User: An arginine stands on a helix beside a hydrophobic patch in my target, the galactitol-specific phosphotransferase enzyme IIB component from Bacillota. How does my nanobody meet this site?

Target: MKLILVACGTALATSTVVAKKIEQIAQENGIECRTVQAKAVDAYKKYQELHPDAIVCTCQLEGEITIPVINGRAFLTGINIQSTIDQLIEILKK

Starting nanobody: QVQLVESGGGLVQAGGSLRLSCAASGFTISGVDMAWFRRAPGKEREFVAYIDWSFGTIEYTDSVKGRFTISRDHAKNTVSLQMNSLRPEDTAVYYCAKLDEDEDSVEWYWGQGTRVTVSA

Reply: That arginine, Arg73, forms salt bridges with the binder's Asp33 in CDR1 and Glu101 in CDR3, while the target's Leu76, Thr77 and Ile79 meet mostly hydrophobic side chains. Numbering is sequential along each chain rather than following an antibody scheme. All structures and binding effects here are computed, with no experimental test.

User: Do the binder mutations Ser54Gly, Phe55Val, Leu99Phe and Asp104Glu do anything to binding at all?

Reply: Yes, they are predicted to weaken it. In CDR2, Phe55 lies against target residues Cys57 through Gln60, Asn71 and Arg73, and Ser54 hydrogen-bonds to the target's Thr58 backbone. Losing that ring and hydroxyl may matter more than the CDR3 changes, but the variant cannot be placed reliably.

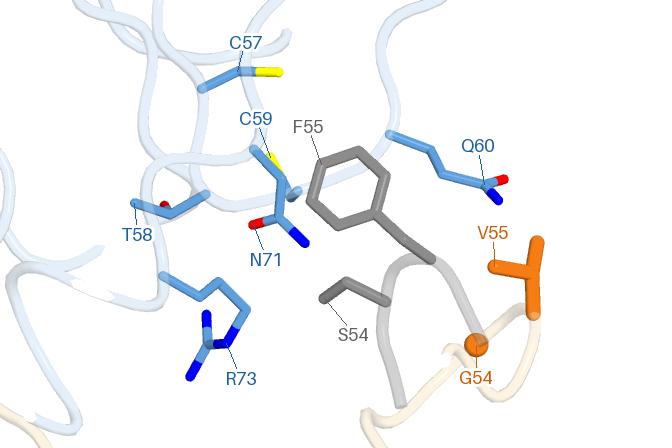
Phe55Val and Ser54Gly are overlaid on the earlier pose near Thr58 and Arg73, with old side chains gray, new ones orange and target residues blue. Dashes in these pictures mark polar contacts in a single prediction; the text follows the consensus of the predictions, so the two can differ.

User: What would you anticipate from Asp33Trp with Asp52Tyr?

Reply: A decline in predicted binding. Bulky aromatics replace the carboxylates that pair with target Arg73 and hydrogen-bond to target Asn71, probably sacrificing both interactions.

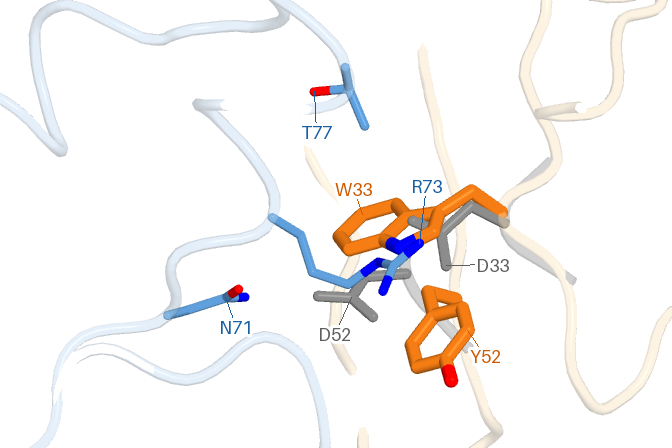
Asp33Trp and Asp52Tyr are overlaid on the earlier pose near target Asn71 and Arg73.

User: Is Ser54Lys with Phe55Asp deleterious?

Reply: Yes, it is modelled as deleterious. The new contacts are uncertain, but burying a charged aspartate where the phenyl ring sits would be costly, and target Arg73 may repel the lysine.

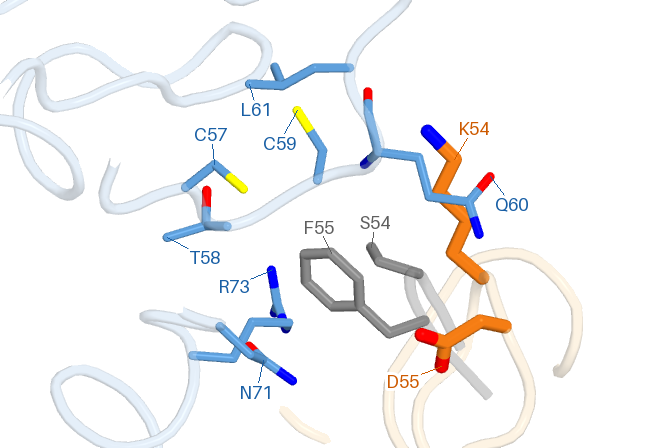
Phe55Asp and Ser54Lys are overlaid on the earlier pose beside target Cys59 and Arg73.

User: Would Asp52Leu, Phe55Tyr, Glu103Met and Trp108Gln hurt how it sticks?

Reply: Yes, they're predicted to hurt. Trp108 in CDR3 covers target Thr77 and Ile79 and hydrogen-bonds to the Thr77 backbone. Glutamine offers less surface, and leucine cannot keep the bond to target Asn71, though neither mutation is isolated.

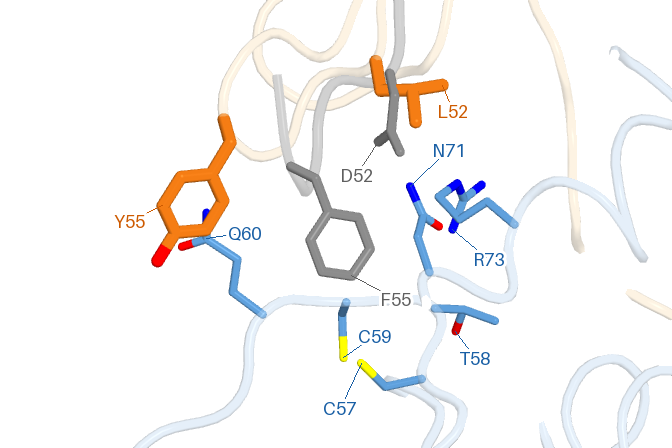
Phe55Tyr and Asp52Leu are overlaid on the earlier pose near target Cys59 and Asn71.

User: What happens when the binder carries Tyr50Ile and Glu101Arg?

Reply: Binding is expected to deteriorate. A salt-bridge partner of target Arg73 becomes a like charge, and CDR2 loses a ring that rests on target Thr77 and Ile79.

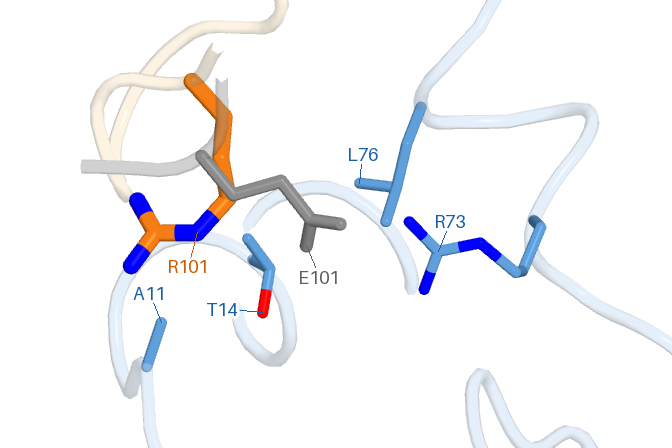
Glu101Arg is overlaid on the earlier pose near target Thr14 and Arg73.

User: Is Asp33Glu with Phe55Leu a gain in affinity?

Reply: No, it reduces predicted affinity. Both mutations look conservative, but the longer acid may meet target Arg73 poorly, and leucine lacks phenylalanine's flat face.

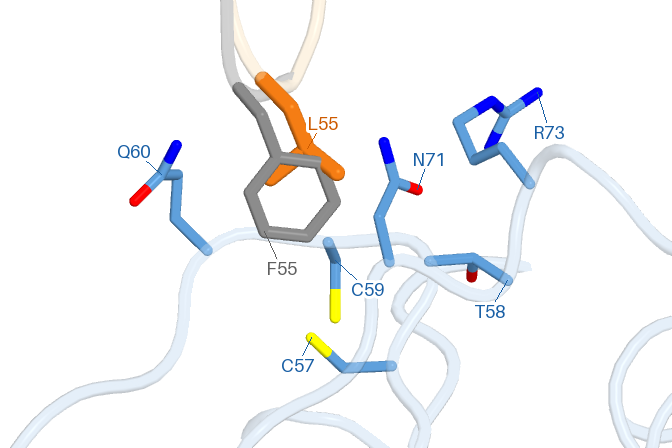
Phe55Leu appears among target Cys57, Cys59, Asn71 and Arg73.

User: Does Ser54His with Leu99Phe affect binding at all?

Reply: Yes, it strengthens predicted binding, and this becomes the current lead. His54 gives up serine's bond to target Thr58, keeps a backbone bond to target Gln60 and leans against Arg73. In CDR3, Phe99 reaches target Leu76 as well as Thr77, although binder Tyr50 loses its Thr77 contact. The larger rings plausibly fill the interface better. Leu99Phe also appears in the first round's losing combination, so a group's result cannot be assigned to each member.

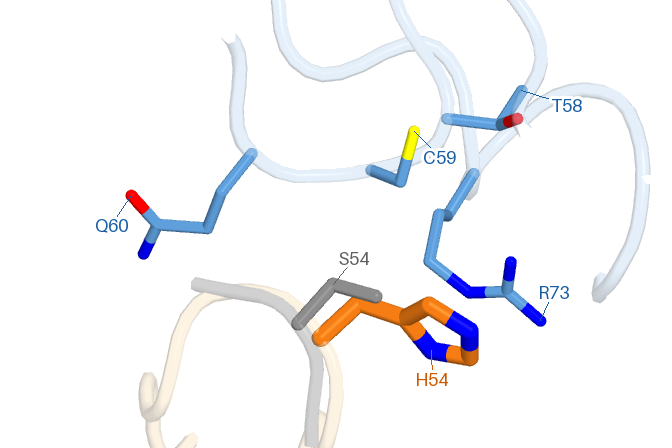
Ser54His appears beside target Thr58, Gln60 and Arg73.

User: On that lead, what would you anticipate from Asp33Tyr, Glu59Gln, Phe99Val and Asp104Val?

Reply: A steep predicted decline. Tyrosine cannot form the salt bridge to target Arg73, and valine is probably too short to span target Leu76 and Thr77. Binder Glu59's hydrogen bond to target Asn80 may also change.

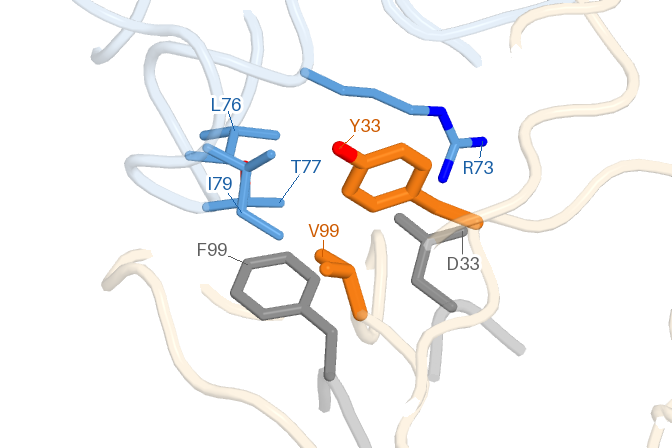
Asp33Tyr and Phe99Val appear with target Arg73, Leu76 and Thr77.

User: Is Glu59Arg with Glu101Arg deleterious?

Reply: Yes, severely so in the prediction. Acids facing target Asn80 and Arg73 both turn positive. No dependable bound arrangement emerges, but repulsion from Arg73 would fit both rounds containing Glu101Arg.

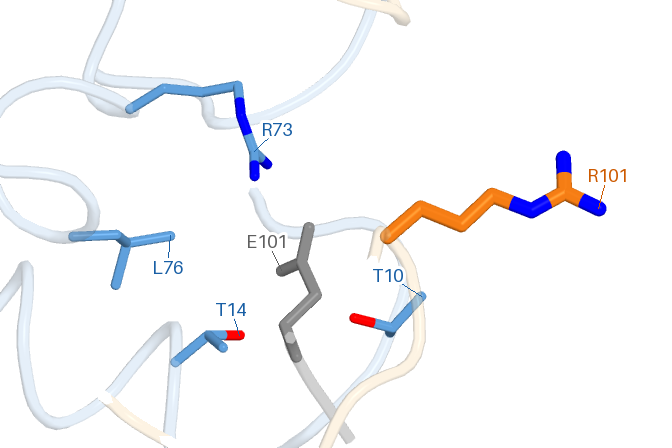
Glu101Arg is overlaid on the earlier pose beside target Arg73 and Leu76.

User: Would Phe55Leu with Ser105Phe hurt?

Reply: Yes, it's predicted to hurt badly. Ser105 in CDR3 has no lasting target contact, so suspicion falls on losing the Phe55 ring, though new bulk at 105 could also interfere.

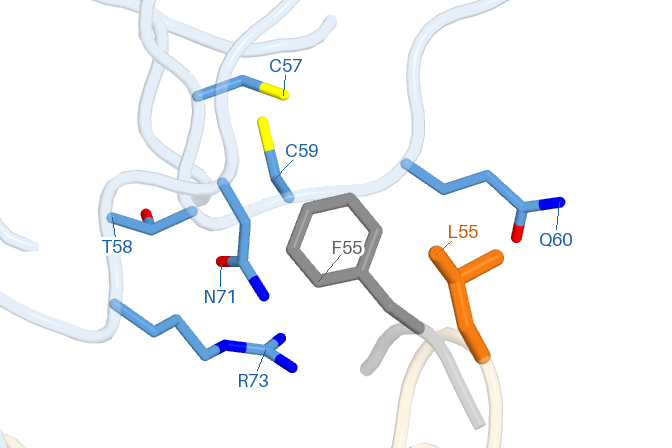
Phe55Leu appears against target Cys57 through Gln60.

User: What happens with Phe55Val and Val106Tyr?

Reply: Modelled binding deteriorates sharply. Valine probably leaves much of the ring's space empty. Binder Val106 only grazes target Thr14 and Leu76, and where a tyrosine would settle is unclear.

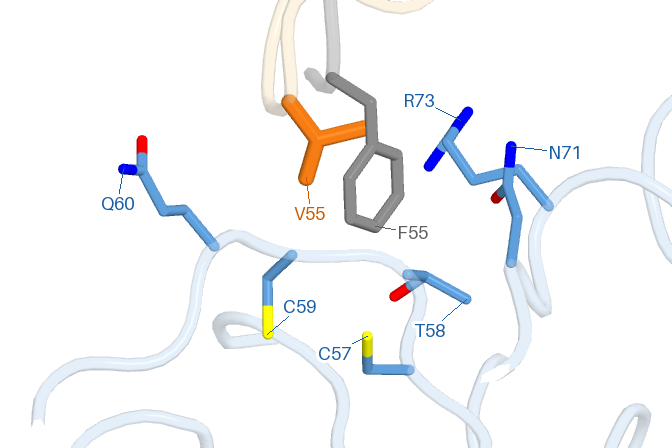
Phe55Val appears with target Cys59, Asn71 and Arg73.

User: Is Gly56Arg with Glu103Asp a gain in affinity?

Reply: Yes, predicted affinity improves, and both join the current lead. Arg56 in CDR2 brushes target Gln60, while Asp103 in CDR3, like the glutamate before it, skims target Ala11 through Ala13, now adding Thr10. Binder Glu59 loses its hydrogen bond to target Asn80. These contacts don't explain the gain.

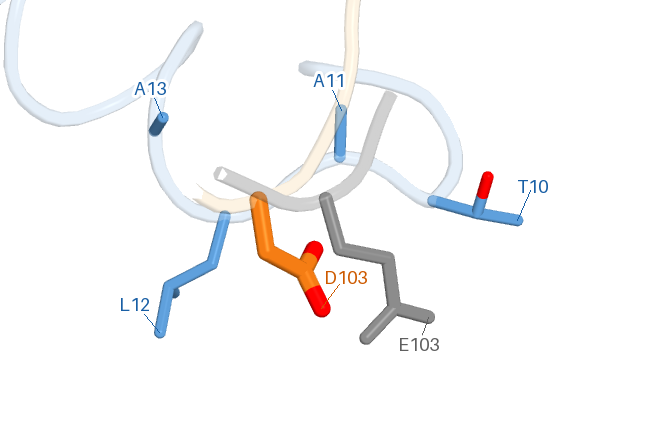
Glu103Asp appears beside target Thr10 through Ala13.

User: Do Val32Tyr, Trp53Val, Glu59Thr and Ser105Gly do anything to binding?

Reply: Yes, they strengthen it in the model, and all are carried forward. Before and after, binder positions 32 and 53 make no persistent contact, while 59 and 105 lightly meet target Asn80 and Ala13, respectively. An effect on loop shape is possible, but the contacts offer no explanation.

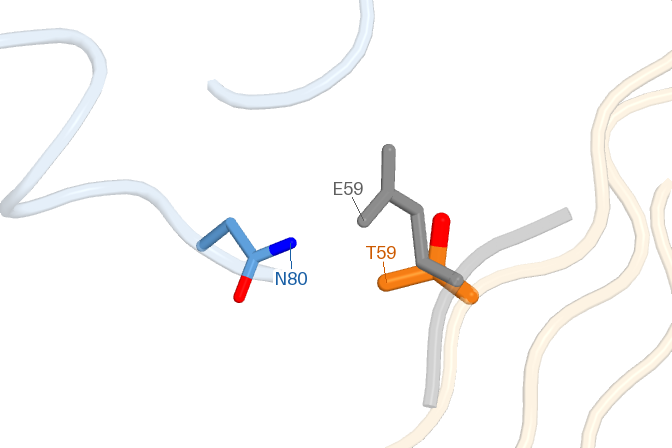
Glu59Thr appears next to target Asn80.

User: What would you anticipate from Ile29Val, His54Ala, Phe99Leu and Gly105Thr?

Reply: A large predicted decline. Leu99 only skims target Leu76 and Thr77, which phenylalanine covers. Ala54 still meets target Cys59 and Arg73 and adds Thr58, and binder Val53 gains Arg73. However, binder Phe55 trades target Thr58 and Cys59 for Val69 and Ile70, and framework Phe37 loses target Ile79. Neither Val29 nor Thr105 holds the target. The smaller side chains at 54 and 99 may let the binder slip into a poorer fit.

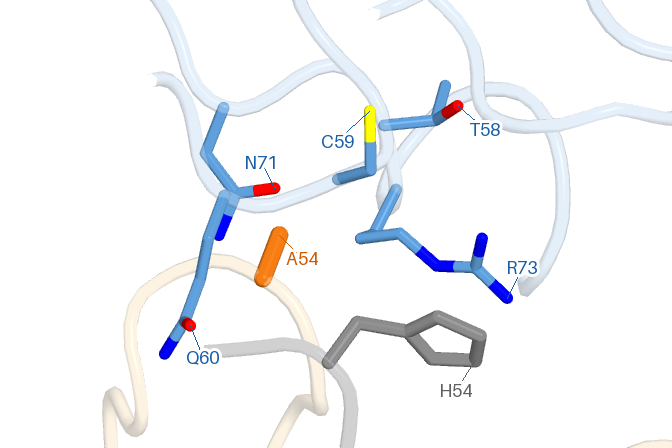
His54Ala appears with target Thr58, Cys59 and Arg73.

User: Are Asp33His, Phe55Tyr, Asp102Ser and Asp103Gly deleterious?

Reply: Yes, they are computed to be strongly deleterious. The CDR3 aspartates barely reach the target, so likelier causes are removing Asp33's charge beside target Arg73 and adding a hydroxyl to the closely surrounded ring at 55.

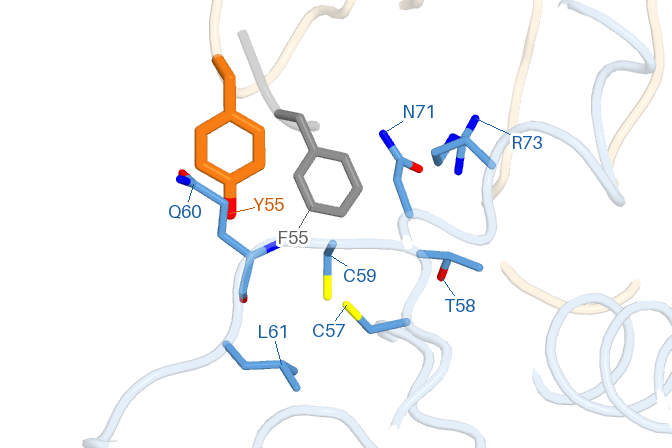
Phe55Tyr is overlaid on the earlier pose near target Cys57 through Leu61.

User: Would His54Asp, Phe99Tyr, Asp103Ile and Trp108Asn hurt?

Reply: Yes, they're predicted to hurt greatly. Asparagine is unlikely to match tryptophan's coverage of target Thr77 and Ile79, tyrosine brings a polar group toward target Leu76, and the histidine ring against target Cys59 and Arg73 disappears. Their contributions cannot be separated.

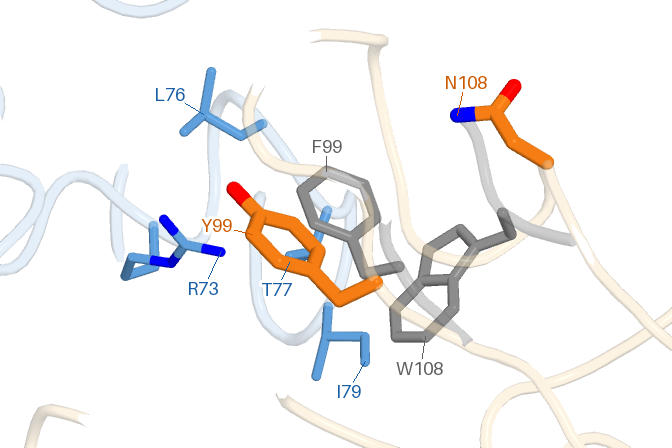
Phe99Tyr and Trp108Asn are overlaid on the earlier pose near target Leu76, Thr77 and Ile79.

User: What happens with Asp33Gly and Tyr50Ala?

Reply: Binding is expected to deteriorate markedly. Trimming these side chains removes a charge partner for target Arg73 and a cover for target Thr77 and Ile79, probably loosening both regions.

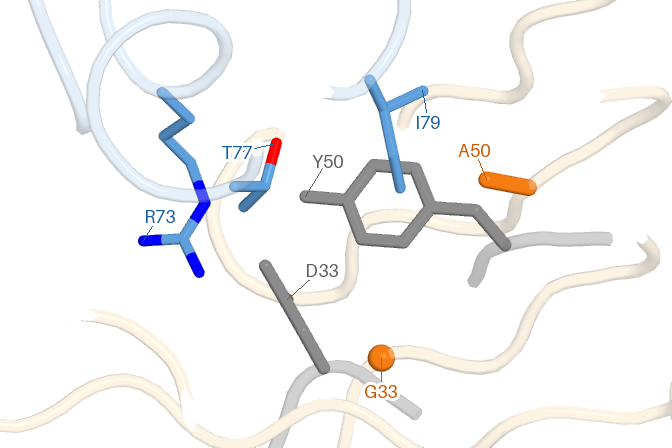
Tyr50Ala and Asp33Gly appear with target Arg73, Thr77 and Ile79.

User: Which design comes out best?

Reply: The one carrying Val32Tyr, Trp53Val, Ser54His, Gly56Arg, Glu59Thr, Leu99Phe, Glu103Asp and Ser105Gly. It is predicted to bind far better than the start, with moderate confidence in its interface.

Final nanobody: QVQLVESGGGLVQAGGSLRLSCAASGFTISGYDMAWFRRAPGKEREFVAYIDVHFRTITYTDSVKGRFTISRDHAKNTVSLQMNSLRPEDTAVYYCAKFDEDDDGVEWYWGQGTRVTVSA

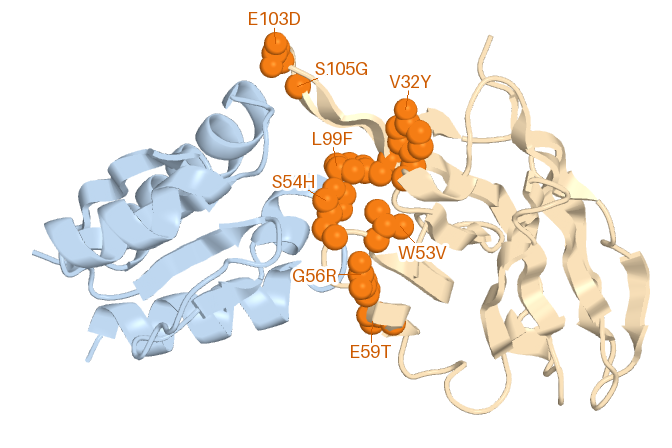
The final complex shows the target in pale blue and the binder in pale orange, with mutated side chains as orange spheres.

User: What does this target want from a binder?

Reply: The predictions favor acids and rings around target Arg73: Asp33 and Glu101 for salt bridges, His54 alongside, and Phe55 extending to target Cys57 through Gln60 and Asn71. Over target Leu76, Thr77 and Ile79, they favor a largely aromatic surface built from the binder's Phe37, Phe47, Tyr50, Phe99, Val106 and Trp108, with the tryptophan also bonding to the target's backbone.

Peripheral binder positions such as 56, 59, 103 and 105 leave room for variation. Because the mutations come in groups, each preference is an inference, but the predictions argue against replacing Asp33 or Phe55 even conservatively, making position 101 positive, or shrinking the rings at 50, 99 and 108.